# A nanobody against a Thermoprotei PIN-domain protein

The starting design is a nanobody (VHH) whose CDR loops rest against a mostly helical face of the target, a PIN-domain nucleic acid-binding protein from Thermoprotei. Every structure and outcome here comes from prediction, and none has been measured.

Target sequence: MRVVVDASVVVKWAVPEPYSQEARKLRNDHLLGRVKAVAPPCLWLEVASALREYVIRGVLPNDKALTAAELLYQTEVEIEEVDPRQVLATALKHGVTTYDAAYVYLAEKHNTLLYTADEKLLKHPKARHIKDY

Starting design: QVQLQESGGGLVQAGGSLRLSCTYSGQISSIALIGWFRQAPGKERETVATIFNFDGDIQYADAVKGRFTISRDNAKDTVYLEMNSLKPEDTAVYYCASTDGRGKGPGISNWGQGTQVTVSS

Backbone model:
Amino acid sequence: MRVVVDASVVVKWAVPEPYSQEARKLRNDHLLGRVKAVAPPCLWLEVASALREYVIRGVLPNDKALTAAELLYQTEVEIEEVDPRQVLATALKHGVTTYDAAYVYLAEKHNTLLYTADEKLLKHPKARHIKDY
Amino acid sequence: QVQLQESGGGLVQAGGSLRLSCTYSGQISSIALIGWFRQAPGKERETVATIFNFDGDIQYADAVKGRFTISRDNAKDTVYLEMNSLKPEDTAVYYCASTDGRGKGPGISNWGQGTQVTVSS
């Protein structure tokens, strides 16, 4: 079974935050092959950006952020290329940014769910809060 | 790249015990998952026990809970599988395996050669 994940979920795999228990369950299911976590190519830069913000805010030491990034990359979330024309159509249809639309597009394409902790995405019918995993 | 080598397999009577060892070389701190997997003849490979390096979480297959214990000794660069109360249905080739980040499969891409465990009635 495929599920789409975004950076708000993936970062919780390595950094303790609200709903880390639910996010870790998805991480473990993915690593064990029970589900296949899928994301657009922008995922890893968004994860790196989130980890950088933790370092800047003093929440996470530099060396721990680098180790977290390495471990997260090794989960091998399936990166699926997206057609920019289809992503644009999705963004216009749902009134979201093109970066958010890339995740929504993949969930629609695979007829599956997008798990997120980002409240702005939860208005979409395929989106579920990671707390419900 | 982490290299994995299993040892400790063999023939044992039902109810007996074995301890499998997996010696690893390379940077274990960057490995997201390391664990034990098994494949019985004519069956698909299945998870036995795993350690998730993110948080030290350990998970067991239902079939082995209470009988098998996975542990790690970082001083010896070794992961163990202590198998107690063995049953004939535990007969399989046991593999040590880990994530590697090399993109060869769904997360677990680095496999040892396997060690045979045979449990006689």

Numbering is sequential along each chain and follows no antibody scheme. Binder L33 in CDR1 and F52 in CDR2 cover target L31 and L32, while binder F54 lies among target W13, A14, R27, L71, L72 and T75. Binder D55 forms salt bridges with target R24 and R27, and binder D57 hydrogen-bonds to target N28. The binder's backbone bonds to target Q74 through S30, and to target E76 through R102 and G103 in CDR3.

## 1. A32S

The CDR1 swap A32S is computed to be unfavorable, so the starting design stays. Binder A32 only grazes target L71 and Q74, yet with serine the nanobody cannot be placed reliably. Such light contacts do not explain the result.

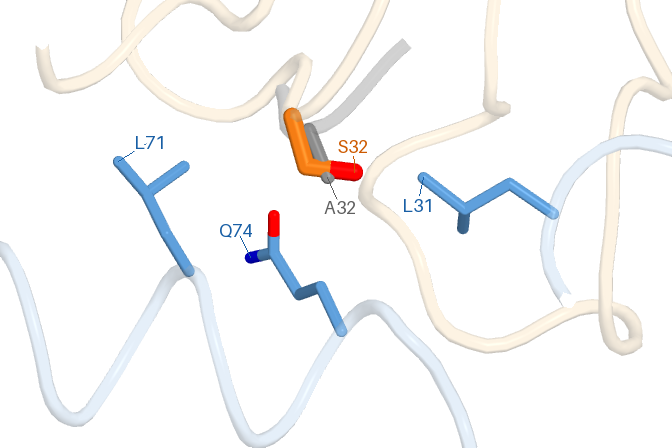
Binder swap A32S near target L31, L71 and Q74, with the old side chain in gray, the new one in orange and target residues in blue. The close-ups each come from a single predicted structure, whose polar contacts are dashed; a bond that most other predictions lack is treated as absent in the text.

## 2. F52P+G105S

F52P+G105S is computed to be unfavorable against the starting design and is dropped. Binder F52 rests against target N28, L31 and L32, while binder G105 hardly reaches target E76. The candidate has no dependable pose. Proline removes an aromatic surface and may distort CDR2, though the swaps are not tested separately.

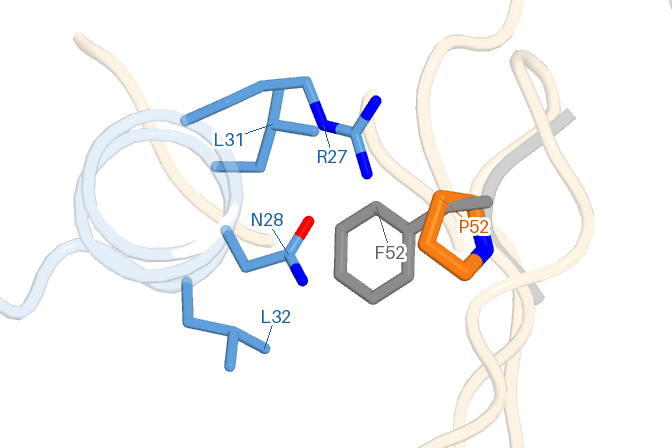
Binder swap F52P beside target R27, N28, L31 and L32.

## 3. I31N+T50D

Together, I31N+T50D are computed to be favorable, giving a new best design so far. Binder I31 only skims target L71 and Q74, whereas N31 settles against both and hydrogen-bonds to the Q74 backbone. At binder position 50, a faint contact with target L32 gives way to a hydrogen bond with target N28.

The pose also shifts. Binder L33 reaches target N28, binder T47 bonds to target R34, and binder F52 trades target N28 for L71, while binder F54 leaves target W13 and A14. The new polar contacts may steady this arrangement, but neither swap can take the credit alone.

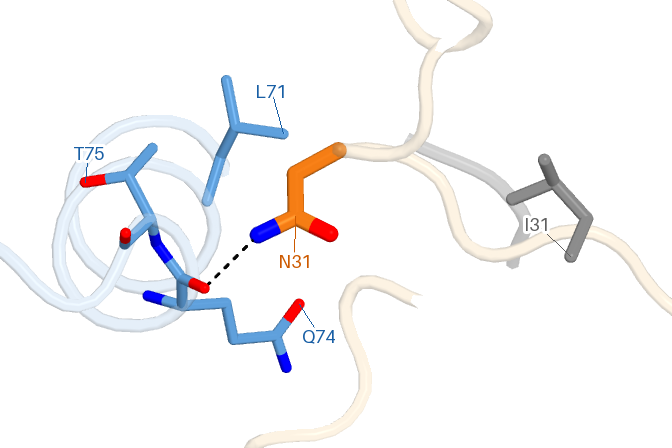
Binder swap I31N near target L71, Q74 and T75, with the old binder laid onto the new pose.

## 4. L33I+F54D

The candidate L33I+F54D is computed to be strongly unfavorable and is not kept. Binder I33 retains leucine's contacts with target N28, L31 and L32. Binder F54, however, lies against target T67 and L71, and D54 scarcely reaches L71.

Binder F52 also loses target L71, and binder D50 its bond to target N28. Gains elsewhere, including a salt bridge from binder D55 to target R27, do not compensate. Replacing a ring with a charge beside a leucine is the likelier cost, although L33I may contribute.

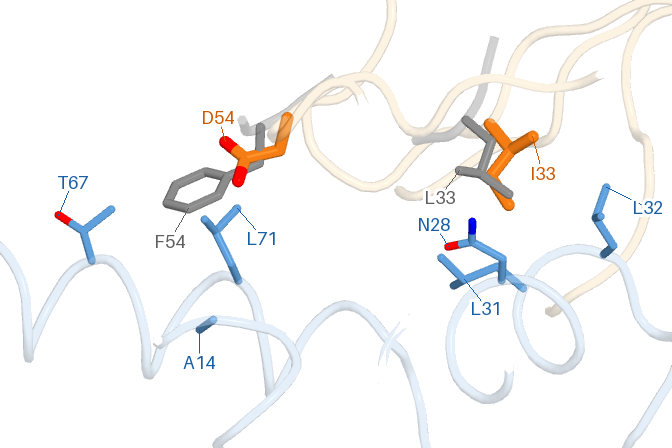
Binder swaps L33I+F54D among target A14, N28, L31, L32, T67 and L71.

## 5. N31S+G101H

With N31S+G101H, the change is computed to be favorable, and both swaps carry forward. Binder S31 still touches target Q74 and bonds to its backbone, but gives up target L71. Binder H101 brushes target E76, much as glycine brushed Q74.

The added contacts lie elsewhere: binder Q59 bonds to the backbone of target R24, and the backbone of binder G103 bonds to target E76. The loops may be settling more comfortably, through either swap or both.

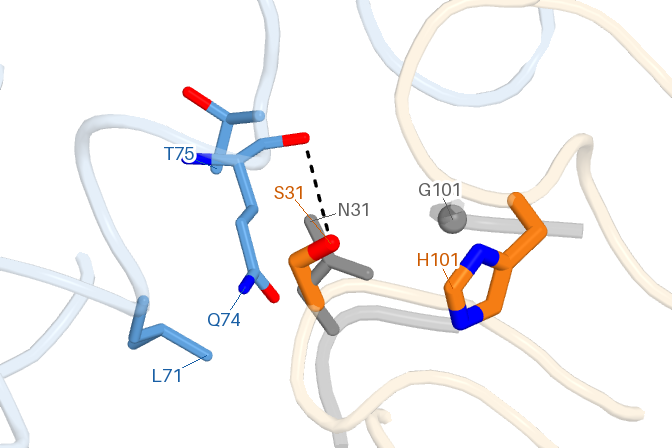
Binder swaps N31S+G101H with target L71, Q74 and T75.

## 6. S31Y+F54I

S31Y+F54I is computed to be unfavorable by a wide margin, leaving candidate 5 as the best design so far. Binder Y31 leans on target L71 and Q74 but lacks serine's bond to the Q74 backbone. Binder I54 keeps target L71 and loses T67. Binder Q59 now touches target K25 and no longer bonds to R24 or N28. Tyrosine may be too bulky for the close backbone approach, and isoleucine too short to replace the ring.

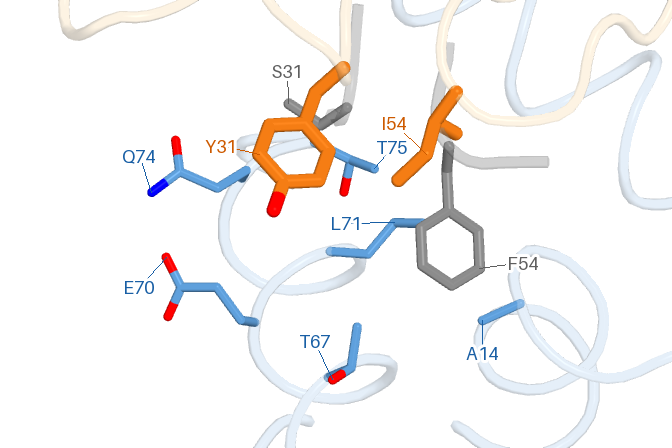
Binder swaps S31Y+F54I near target T67, E70, L71 and Q74.

## 7. L33D

On its own, L33D is computed to be strongly unfavorable, and leucine stays. Binder L33 nestles against target N28, L31 and L32, but with aspartate no reliable pose emerges. A carboxylate is costly to bury against leucines, which probably compounds the loss of hydrophobic contact.

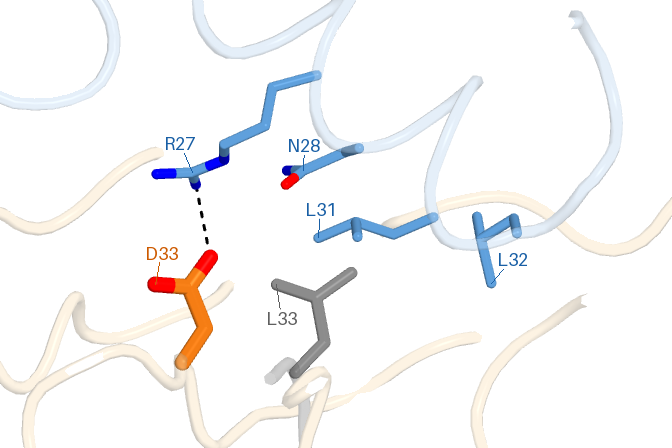
Binder swap L33D facing target R27, N28, L31 and L32.

## 8. S29N+F52L

The pair S29N+F52L is computed to be unfavorable and is set aside. Binder S29 hydrogen-bonds to target Q74, whereas N29 finds no lasting partner. Binder F52 spans target R27, L31 and L71, while L52 meets A14 and L71 in a shifted pose.

Binder S31 loses its bond to the backbone of target Q74, though it bonds to that residue in another way and touches E70. Binder L33 leaves target N28, and binder E44 gains a salt bridge with target R34. Leucine may be too small to bridge the site as the ring does, but the loss at position 29 could matter too.

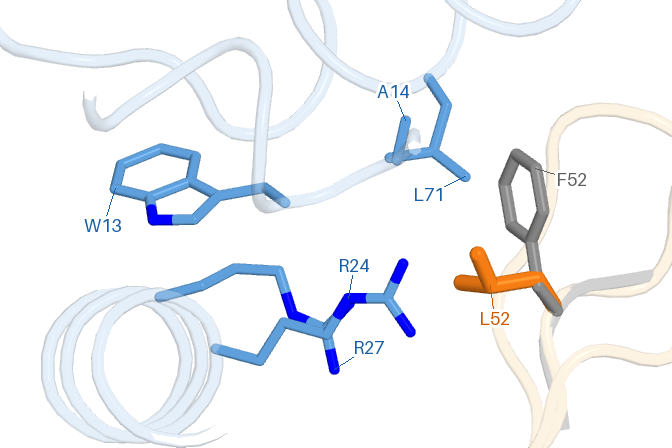
Binder swap F52L near target W13, A14, R24, R27 and L71, with the old binder laid onto the new pose.

## 9. L33S

L33S is computed to be highly unfavorable, so candidate 5 stands. Without binder L33 against target N28, L31 and L32, the nanobody again has no trustworthy placement. Serine is uncharged, which suggests that the problem it shares with aspartate is the missing hydrophobic bulk.

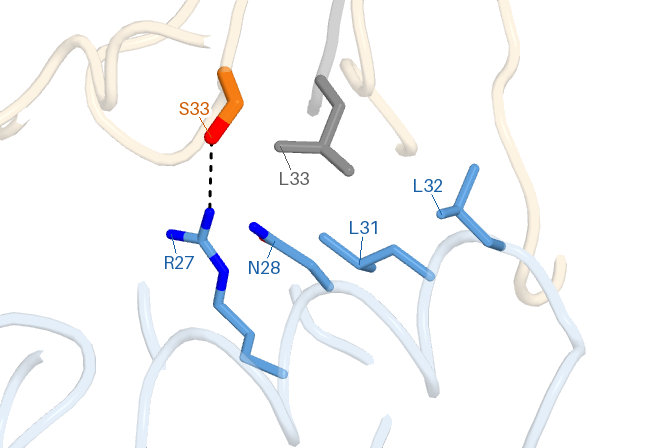
Binder swap L33S facing target R27, N28, L31 and L32.

## 10. D57N

The single swap D57N is computed to be strongly unfavorable and is discarded. In the best design so far, binder D57 lies against target R24 and forms salt bridges with R24 and R27. With asparagine, the pose becomes uncertain. The side chains are nearly the same size, so the negative charge is probably what these arginines require.

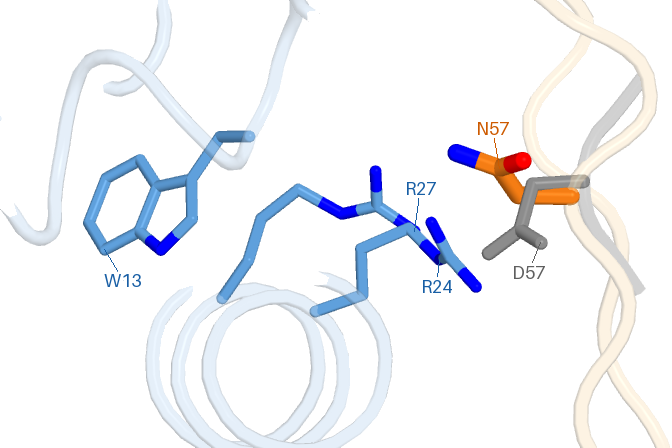
Binder swap D57N near target W13, R24 and R27, with the variant laid onto the earlier design's pose.

## 11. F54Y+G105P

For F54Y+G105P, the effect is computed to be about neutral, and neither swap is adopted. Binder Y54 covers target T67 and L71 just as phenylalanine does, consistent with an aromatic ring suiting this spot. Binder P105 loses glycine's backbone bond to target E76, apparently at little cost, unless the swaps offset each other.

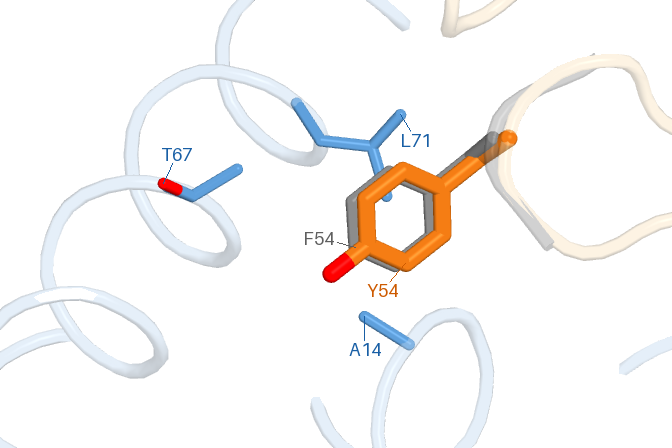
Binder swap F54Y beside target A14, T67 and L71.

## 12. D50T

D50T, which restores the starting residue, is computed to be favorable and becomes part of the best design so far. Binder T50 hydrogen-bonds to target N28 as aspartate did, and binder I108 loses contact with target L32, so the contacts alone do not explain the gain. Threonine may supply the same bond without the cost of partly burying a charge. This hints that candidate 3 owed its advance to I31N, though the surrounding sequence has since changed.

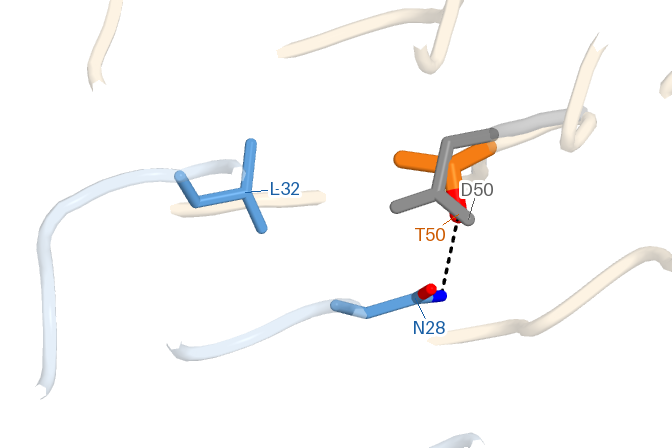
Binder swap D50T next to target N28 and L32.

## 13. G105Q+G107N

Against candidate 12, G105Q+G107N is computed to be strongly unfavorable, and both glycines stay. Binder Q105 exchanges a backbone bond to target E76 for a hydrogen bond to target K36. Binder G107 bonds backbone to backbone with target L31, whereas N107 only brushes L31, L32 and G33. Binder I108 regains target L32, which is not enough. A side chain at position 107 may keep the backbones apart.

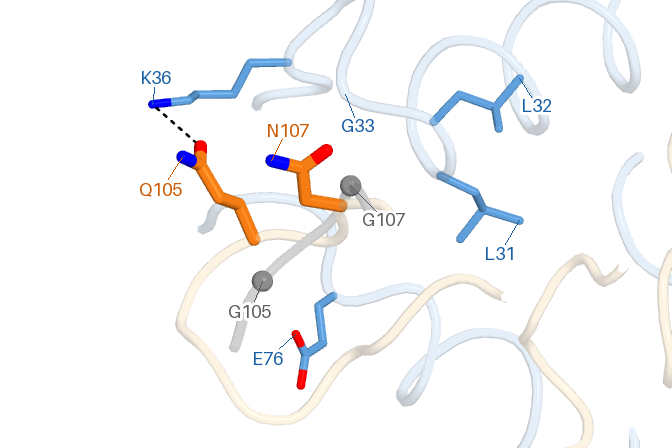
Binder swaps G105Q+G107N near target L31, L32, G33, K36 and E76.

## 14. R102S+G105S

R102S+G105S is computed to be roughly neutral and is not carried forward. Binder S102 gives up arginine's salt bridge with target E70 and only grazes E76, while binder S105 loses the backbone bond to target E76. Binder S31 moves its hydrogen bond from the backbone of target Q74 to that of L71. The lost CDR3 contacts appear dispensable, perhaps because water readily replaces them.

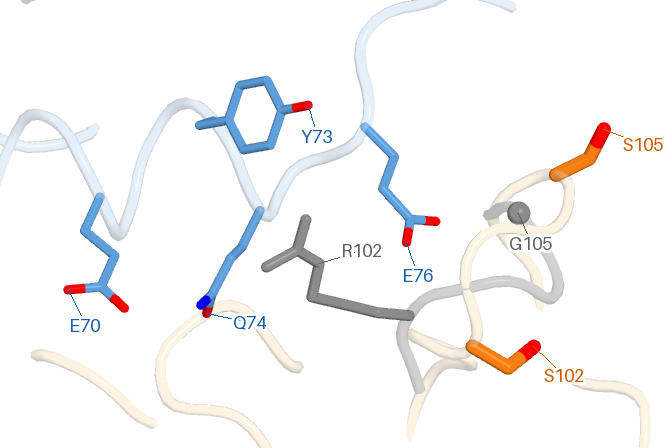
Binder swaps R102S+G105S near target E70, Y73, Q74 and E76.

## 15. G105T+G107F

The combination G105T+G107F is computed to be very unfavorable, so candidate 12 holds. Binder T105 loses the bond to target E76 and makes no stable contact. Binder F107 rests on target L32 and G33 but lacks the backbone bond to L31, and binder T99 loses target L32. Since candidates 11 and 14 tolerate changes at position 105, the loss of G107 is the likelier cause here and in candidate 13.

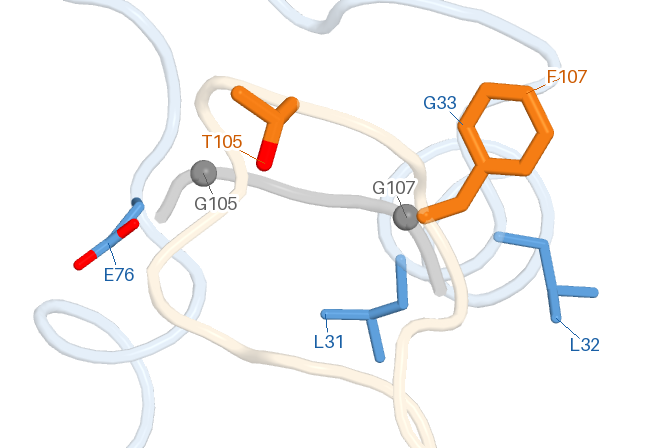
Binder swaps G105T+G107F near target L31, L32, G33 and E76.

## The final design and what the target wants

The overall best is candidate 12, which differs from the start by I31S+G101H. That net change is computed to be strongly favorable, and the interface is predicted with confidence.

Final design: QVQLQESGGGLVQAGGSLRLSCTYSGQISSSALIGWFRQAPGKERETVATIFNFDGDIQYADAVKGRFTISRDNAKDTVYLEMNSLKPEDTAVYYCASTDHRGKGPGISNWGQGTQVTVSS

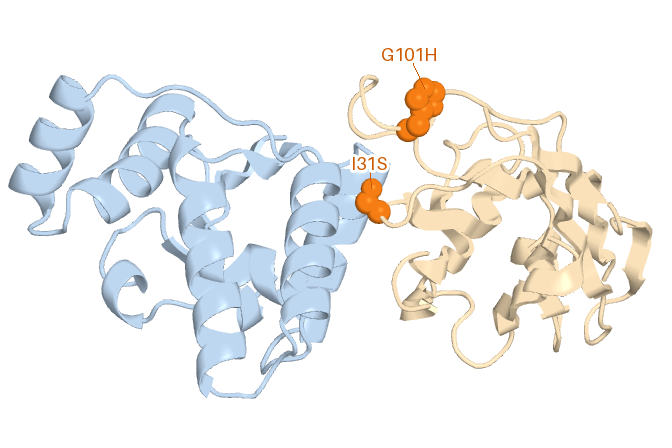
The whole final complex, with the target in pale blue, the binder in pale orange and the side chains that differ from the start as orange spheres.

The predictions favor a hydrophobic cover over target L31 and L32, built around binder L33 and joined by F37, F52, T99 and P106. They also favor a negative charge at binder position 57, facing target R24 and R27, and threonine over aspartate at position 50, facing target N28. Single swaps support the choices at positions 33, 50 and 57.

Paired swaps give less certain guidance for the rest of the binder. They point to a small polar residue at 31 that can reach the backbone of target Q74, aromatic rings at 52 and 54 around target L71, and glycine at 107 against the backbone of target L31. Binder positions 102 and 105 look more permissive, and the contribution of H101 is unresolved.

For predicted binding, the changes to avoid are a small polar or charged residue at 33, loss of the charge at 57 and, more tentatively, a bulky residue at 31, loss of either CDR2 ring or any side chain at 107.